# Designing a minibinder for a Streptomyces DUF6302 protein

The target is a DUF6302 family protein from Streptomyces.

Target sequence: MTTPTCLGTPPITLRPAREAYDYDYYRVRLADPGLLDTAAAVRIFRAPLLAVPVGGLRRGGFMSFDMLALAVAARFLLAGRPGFPDLRVRWSPYRDTCHTVEWGAPSPEWWVDDATTGRFYGYSEAAISRHLRAYSP

Starting binder sequence: RKILTFDALLDFVRRVSDGDEEEMRREARKFLRKYSDDDDLVDETAERLVRLFLHNREDPRGLRGFEHAIRAVLSVIINYLYYNGSFLDER

Structure prediction before any mutation:
Amino acid sequence: MTTPTCLGTPPITLRPAREAYDYDYYRVRLADPGLLDTAAAVRIFRAPLLAVPVGGLRRGGFMSFDMLALAVAARFLLAGRPGFPDLRVRWSPYRDTCHTVEWGAPSPEWWVDDATTGRFYGYSEAAISRHLRAYSP
Amino acid sequence: RKILTFDALLDFVRRVSDGDEEEMRREARKFLRKYSDDDDLVDETAERLVRLFLHNREDPRGLRGFEHAIRAVLSVIINYLYYNGSFLDER
Repeated sequence: MTTPTCLGTPPITLRPAREAYDYDYYRVRLADPGLLDTAAAVRIFRAPLLAVPVGGLRRGGFMSFDMLALAVAARFLLAGRPGFPDLRVRWSPYRDTCHTVEWGAPSPEWWVDDATTGRFYGYSEAAISRHLRAYSP
Repeated sequence: RKILTFDALLDFVRRVSDGDEEEMRREARKFLRKYSDDDDLVDETAERLVRLFLHNREDPRGLRGFEHAIRAVLSVIINYLYYNGSFLDER
């Protein structure tokens, strides 16, 4: 069931995961790409973005938006779906900054190293190593 | 008509993440001009992207901060270029 279109906010709905622009980004980075079988795309106007469920090594997930209304809408669209427990919105006091919808276990704190964070989100050791090398001096 | 690919978005986020505010603004304008000829819209959107990077609670060069930035940048582009035409891939 789609969320009704609101004035001043782009239309937002759920679509099959394979429509997501970032589908292949996750497919090649997740330790268990089988999680994508239960993922969904949250389509904002014409831009479908992947919502990846928790499962196995992936303890949590999130999506980020520049509008609080979009984060709230995404929370309602994902509610009740397997793999999206404990949906919550984290808002920013600054307008036009990242507002997020999160699910699963509490997110790691901002000071936690990238390897630990990568494991929390269920990325493969190869994907984590590749990221660390890309940003190493 | 130019189509925004996910790879172009990733490349943009990486370039912007290394710059100071003036470099961020320049890169954002350069990037957005590929998808819009409306100078006022480009300028407004670029300022929102700069504010996003300056006020992001997480470093976009870190793993999670990078993914936050990618999604937030796309959301900003959608919301501010929403009425300017079909520049996104609809596949």

Every structure and binding effect described here comes from computational prediction, not from measurement.

1. Is complex formation favored or disfavored by Leu63Ile, in the binder's fourth helix? Prediction: favored. Leucine packs against target Asp114, Tyr123 and His131, and isoleucine adds Gly118 and Ile128. The backbone keeps its hydrogen bond to Asp114, while binder Arg61 takes over the one to His131. The two side chains are the same size, so the gain probably comes from a shape that fits this pocket better. This variant becomes the template, the best design so far, on which the next substitution is made and judged.

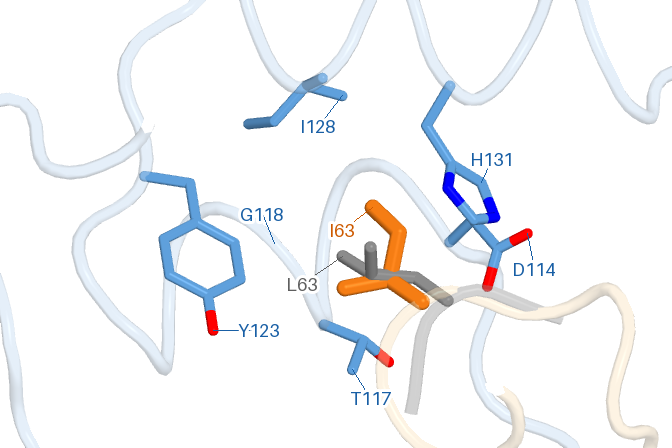
Leu63Ile beside target Asp114, Gly118, Tyr123, Ile128 and His131, with the old side chain in gray, the new one in orange and target residues in blue. Throughout, dashed lines are the polar contacts of just the one model drawn; the text goes by what most predictions agree on, which may be fewer bonds.

2. Does Asp89Glu, near the binder's C-terminus, bring about stronger binding than the template's? Prediction: no, binding is about the same. Neither residue makes a lasting contact with the target, and the substitution only lengthens an acidic side chain. Binder Leu74 picks up a contact with target Tyr21, to no clear benefit. The template keeps Asp89.

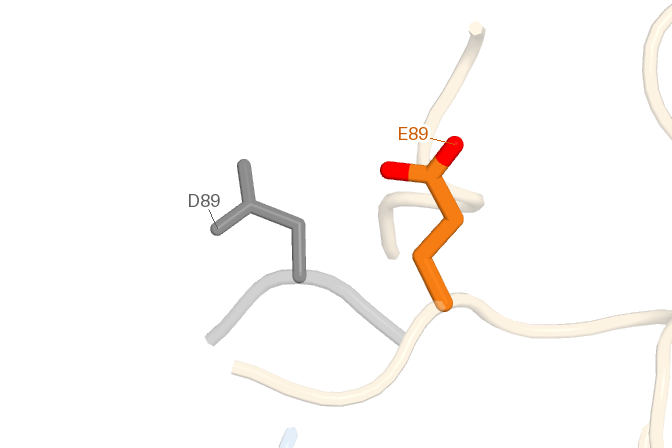
Asp89Glu, with the old binder laid onto the new pose and no target residue near enough to draw.

3. What does Tyr82Ile, late in the fourth helix, do to binding? Prediction: binding weakens. Both side chains rest against target Phe45, but the variant loses the packing of binder Asn79 on target Pro10. A compact, branched side chain may support this end of the interface less well than tyrosine's broad ring. Tyr82 stays.

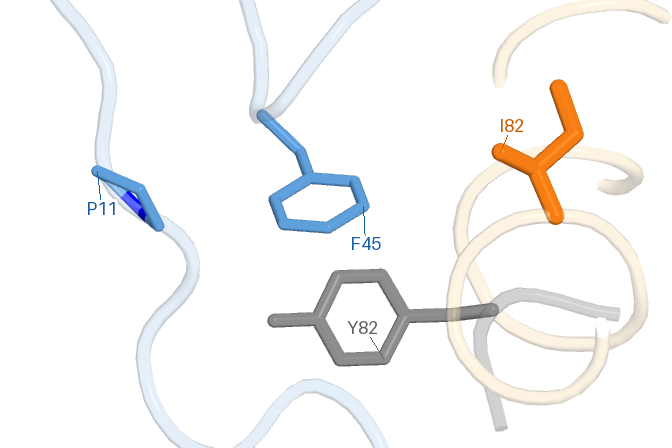
Tyr82Ile with target Pro11 and Phe45.

4. Is the complex favored or disfavored by Leu74Phe, midway along the same helix? Prediction: disfavored. Leucine touches target Leu49, and phenylalanine extends to Tyr21 and Ala47 as well, while binder Asn79 again loses target Pro10. The ring may be too bulky to let the helix settle, a reminder that touching more of the target need not mean fitting it better. Leu74 stays.

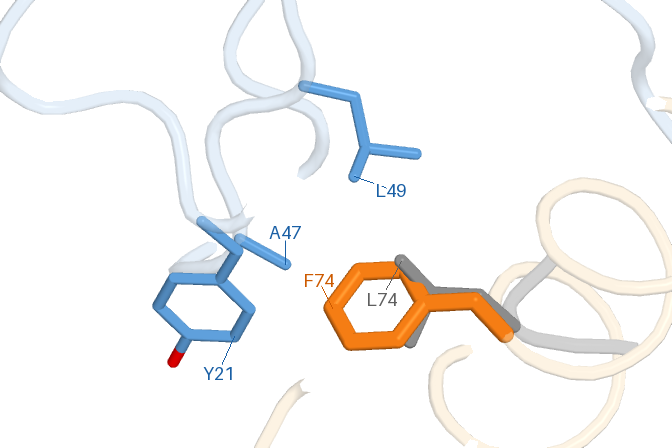
Leu74Phe with target Tyr21, Ala47 and Leu49.

5. Does Glu67Phe in the fourth helix make the binder hold on more tightly than the template? Prediction: no, binding is much weaker. Glutamate hydrogen-bonds to target Tyr25, Tyr26 and Tyr123, and packs against Tyr25 and Tyr123. With phenylalanine, no reliable binding arrangement emerges. The site is aromatic, but its tyrosine hydroxyls appear to need a hydrogen-bond acceptor, which phenylalanine lacks. Glu67 is kept.

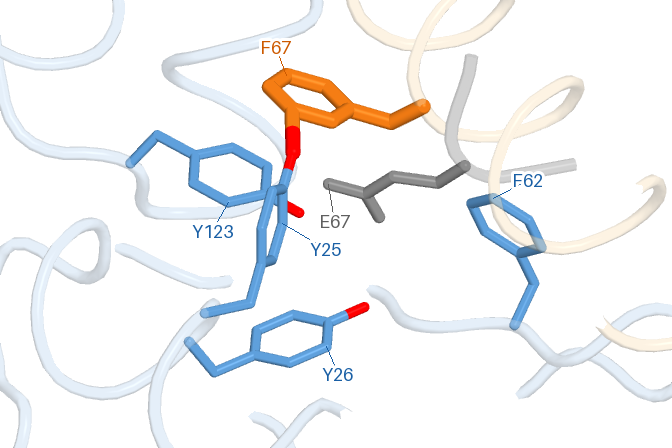
Glu67Phe among target Tyr25, Tyr26, Phe62 and Tyr123.

6. What consequence does Ile63Val have for binding? Prediction: binding becomes far weaker. Valine keeps most of isoleucine's contacts but falls short of target Ile128. Farther along the helix, binder Ser75 stops packing on target Phe65 and Asp66, and binder Ile78 leaves target Ile44, although some contacts form elsewhere. Neither leucine nor valine touches Ile128, which suggests that isoleucine's combination of branching and length matters. Ile63 remains.

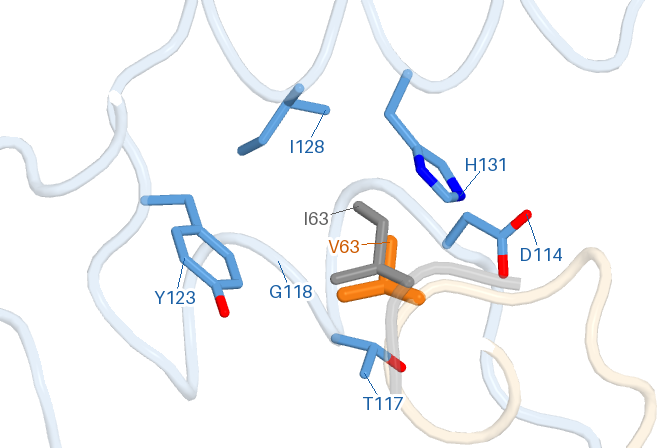
Ile63Val with target Asp114, Gly118, Tyr123, Ile128 and His131.

7. Does Glu67Asn favor or disfavor complex formation? Prediction: it strongly disfavors it. Asparagine still hydrogen-bonds to target Tyr123, but gives up the bonds to Tyr25 and Tyr26 along with glutamate's packing. Binder Ile63 also slips off target Ile128. Taken with the phenylalanine variant, this implies that the site needs a polar group with glutamate's reach, and perhaps its charge. The template is unchanged.

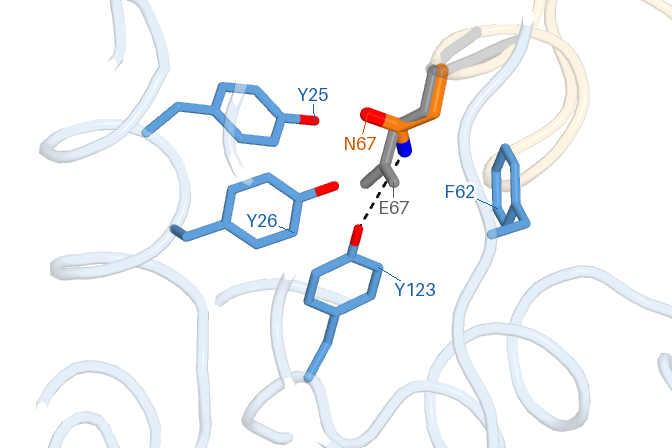
Glu67Asn with target Tyr25, Tyr26, Phe62 and Tyr123.

8. Does Tyr82His give stronger binding than the template? Prediction: no, binding weakens. Histidine keeps the contact with target Phe45, and the backbone of binder Thr5 and Phe6 gains hydrogen bonds to target Tyr21. As with isoleucine here, however, binder Asn79 loses target Pro10. Both replacements are smaller than tyrosine, so size may count for more than simply having a ring. Tyr82 is retained.

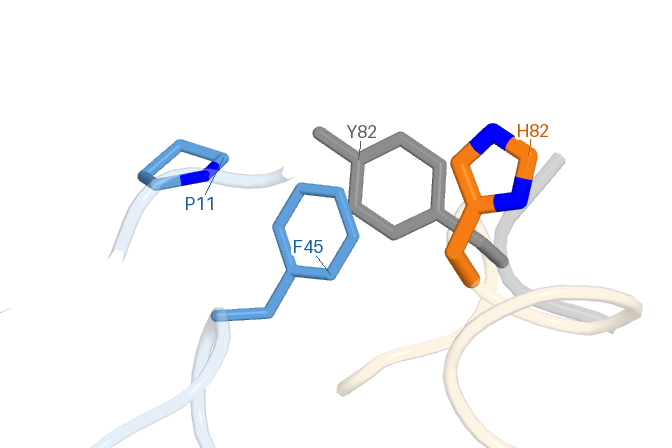
Tyr82His with target Pro11 and Phe45.

9. How does Arg64Met, early in the fourth helix, affect binding? Prediction: binding becomes much weaker. Arginine packs on target Phe62 and Tyr121, hydrogen-bonds to Tyr121 and forms a salt bridge with Glu102, despite lying near the positive charge of target Arg90. The methionine variant cannot be placed on the target with confidence. A long nonpolar chain seems insufficient without arginine's charged, hydrogen-bonding tip. Arg64 stays.

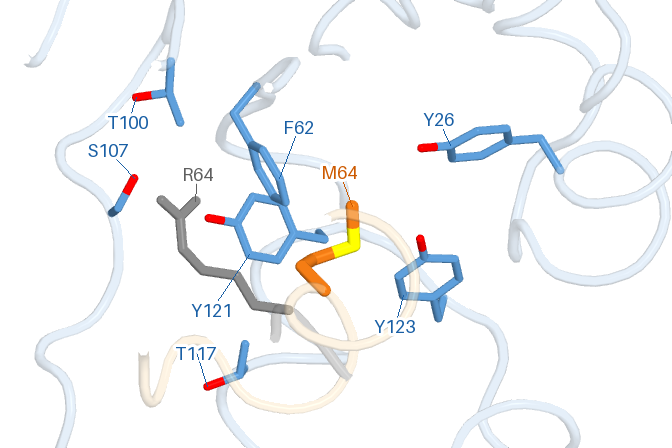
Arg64Met with target residues including Phe62, Thr100, Tyr121 and Tyr123.

10. Is complex formation helped or hindered by Arg61Trp, in the loop before the fourth helix? Prediction: greatly hindered. Arginine lies against target Tyr135 while its backbone hydrogen-bonds to target His131. Tryptophan yields no trustworthy model of the complex. Its rigid bulk may disturb the loop, but the contacts alone do not establish the cause. The template keeps Arg61.

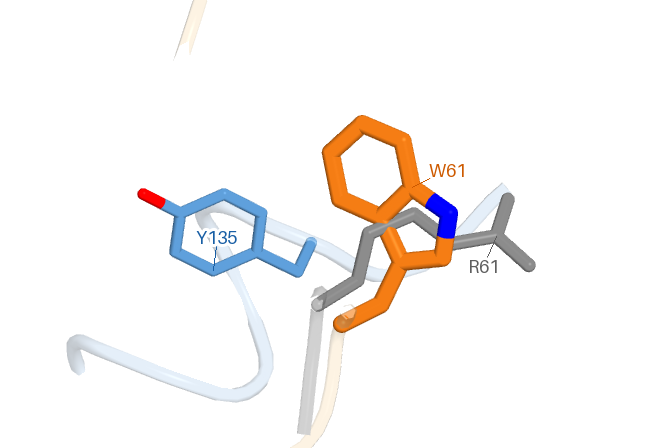
Arg61Trp next to target Tyr135.

11. Does Leu52Ile, in the binder's third helix, strengthen binding relative to the template? Prediction: no, binding roughly matches it. Leucine packs on target Cys98, whereas isoleucine only grazes Thr97 and Cys98, and binder His55 gains a contact with Thr97. This looks like a peripheral position that accepts either hydrophobic shape. Leu52 is kept.

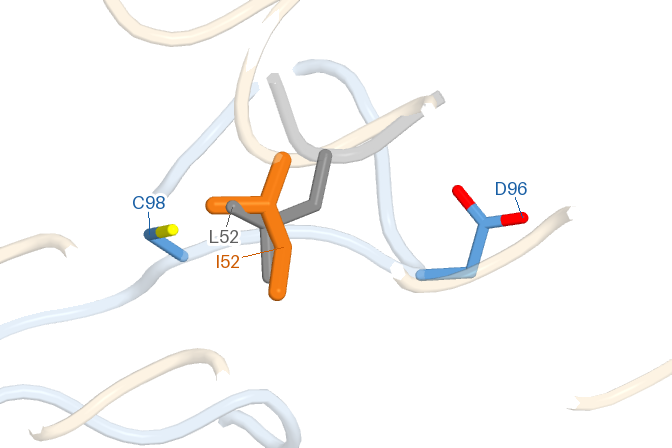
Leu52Ile near target Asp96 and Cys98.

12. What consequence does Arg64Ser have for binding? Prediction: binding becomes far weaker. Serine merely brushes target Phe62 and Thr117, and arginine's interactions with Glu102 and Tyr121 disappear. The binder shifts on the target, with its Arg61 leaving target Tyr135 and its Phe66 leaving target His131. Methionine offers length and serine polarity, but this site apparently needs both. Arg64 remains.

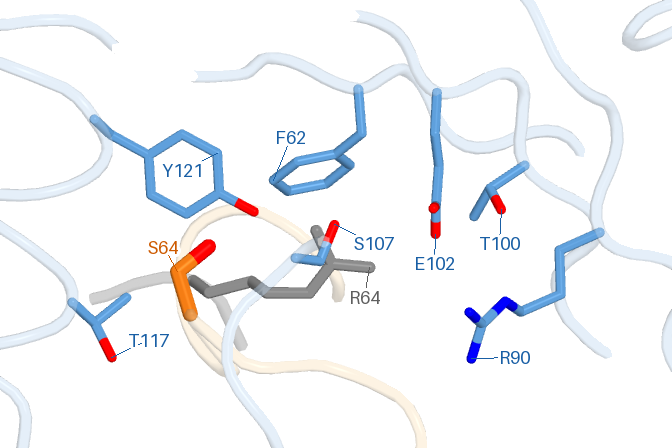
Arg64Ser with target residues including Phe62, Glu102, Thr117 and Tyr121.

13. Is the complex favored or disfavored by Arg71Gln, in the middle of the fourth helix? Prediction: favored. Arginine forms a salt bridge with target Asp22, hydrogen-bonds to Tyr26 and the Leu50 backbone, and packs on Met63 and Ser64. Glutamine instead packs on target Leu49 and Ser64 and hydrogen-bonds to the Ser64 backbone. Binder Arg64 also trades its salt bridge with target Glu102 for a hydrogen bond to the target's Pro108 backbone. The contacts do not readily explain the gain, though a smaller, neutral amide may be easier to bury here. This variant becomes the template.

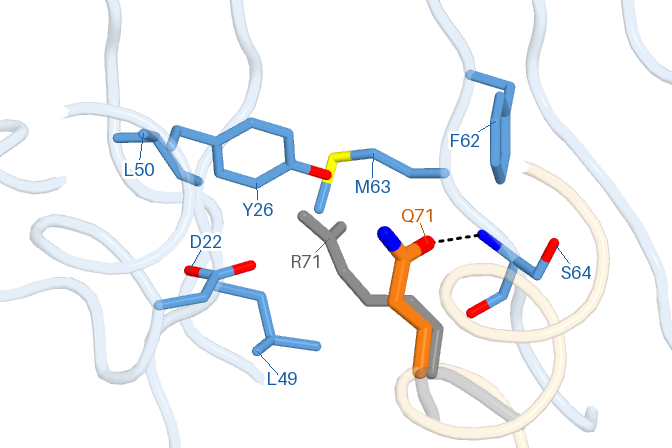
Arg71Gln with target Asp22, Tyr26, Leu49, Leu50, Met63 and Ser64.

14. Does Phe66Ser in the fourth helix bring about stronger binding than the new template's? Prediction: no, binding weakens sharply. Phenylalanine packs against target His131 and Tyr135, while serine makes only glancing contact with Tyr135. The binder moves, its Arg61 losing the hydrogen bond to target His131 and its Ile63 losing target Gly118. The large ring probably braces the binder against this target helix. Phe66 stays.

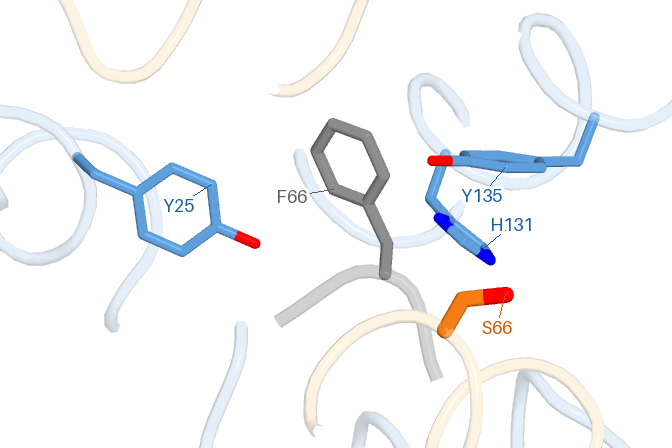
Phe66Ser with target Tyr25, His131 and Tyr135.

15. What effect does Ser75Thr, farther along that helix, have on binding? Prediction: binding becomes weaker. Serine sits against target Phe65 and Asp66 and hydrogen-bonds to both the backbone and side chain of Asp66. Threonine loses these interactions and only skims target Ile44, Ala47 and Leu49. Binder Gln71, Val76 and Asn79 lose packing too. The extra methyl group likely crowds a snug site and displaces the hydroxyl. Ser75 is retained.

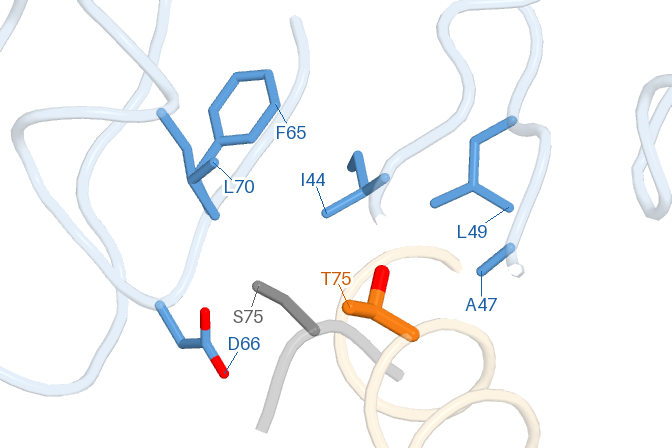
Ser75Thr with target Ile44, Ala47, Leu49, Phe65 and Asp66.

16. Does His68Asn, also in the fourth helix, favor or disfavor complex formation? Prediction: it favors it. Asparagine preserves histidine's packing on target Phe62 and hydrogen bond to Ser64, and adds a contact with Cys98. Binder Arg64 switches from target Pro108 back to its Glu102 salt bridge, and binder Asn84 hydrogen-bonds to the target's Gly8 backbone, although binder Phe66 loses target Tyr135. The compact amide may do histidine's job while letting the helix seat better. Asn68 joins the template.

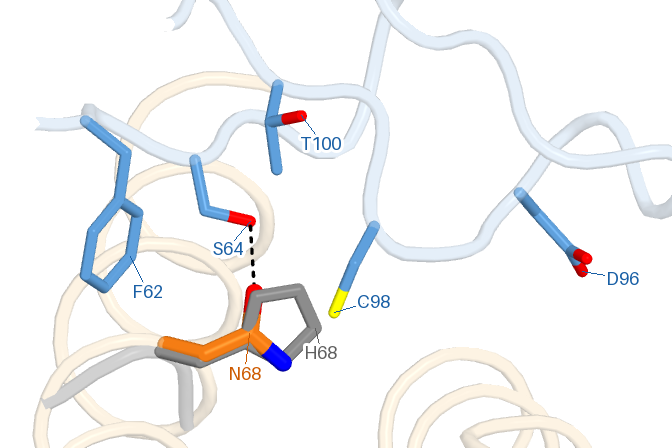
His68Asn with target Phe62, Ser64, Cys98 and Thr100.

17. Does Arg64Pro produce stronger binding than this template? Prediction: no, binding is much weaker. No dependable complex is modeled to replace the one in which arginine engages target Phe62, Glu102 and Tyr121. Like methionine and serine, proline cannot offer a long side chain with a charged tip, and it may also distort the start of the helix. Arg64 is kept.

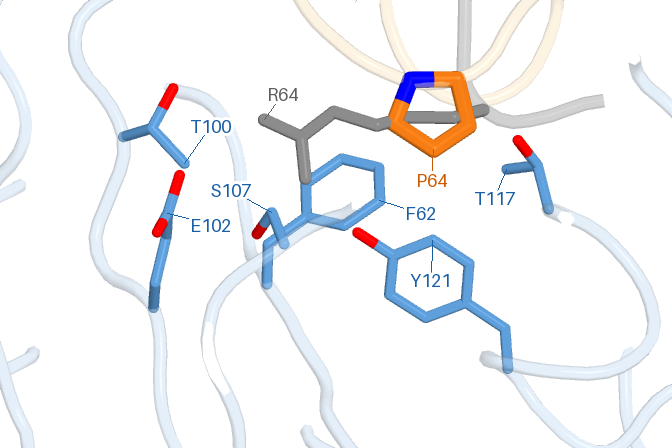
Arg64Pro with target residues including Phe62, Glu102 and Tyr121.

The best design overall is variant 16, which carries Leu63Ile, Arg71Gln and His68Asn and is predicted to bind far better than the starting design.

Final binder sequence: RKILTFDALLDFVRRVSDGDEEEMRREARKFLRKYSDDDDLVDETAERLVRLFLHNREDPRGIRGFENAIQAVLSVIINYLYYNGSFLDER

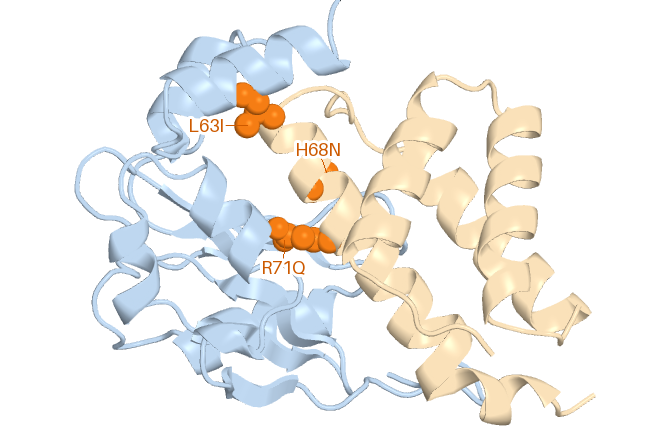
The whole final complex, with the target in pale blue, the binder in pale orange and the side chains that differ from the start as orange spheres.

What does this target want from a binder? The predictions favor an interface carried by the fourth helix and the loop leading into it. At the near end, they favor isoleucine at binder position 63, reaching target Ile128, and a large ring at 66 against target His131. They also favor long, charged side chains: arginine at 61 by target Tyr135, arginine at 64 for target Phe62, Glu102 and Tyr121, and glutamate at 67 for target Tyr25 and Tyr123.

In the middle of the helix, the predictions lean toward smaller, neutral residues: asparagine at 68 and glutamine at 71 around target Ser64, leucine at 74 against target Leu49, and serine at 75 beside target Asp66. Toward the far end, tyrosine is preferred at 82, although its neighbor Tyr83 is the one packing on target Phe45 in the final model. Conservative substitutions at 52 and 89 make little predicted difference.

The changes to avoid, on these predictions, are shortening the side chain at 63, 66 or 82, removing the charged tip at 64 or 67, and adding bulk at 61, 74 or 75.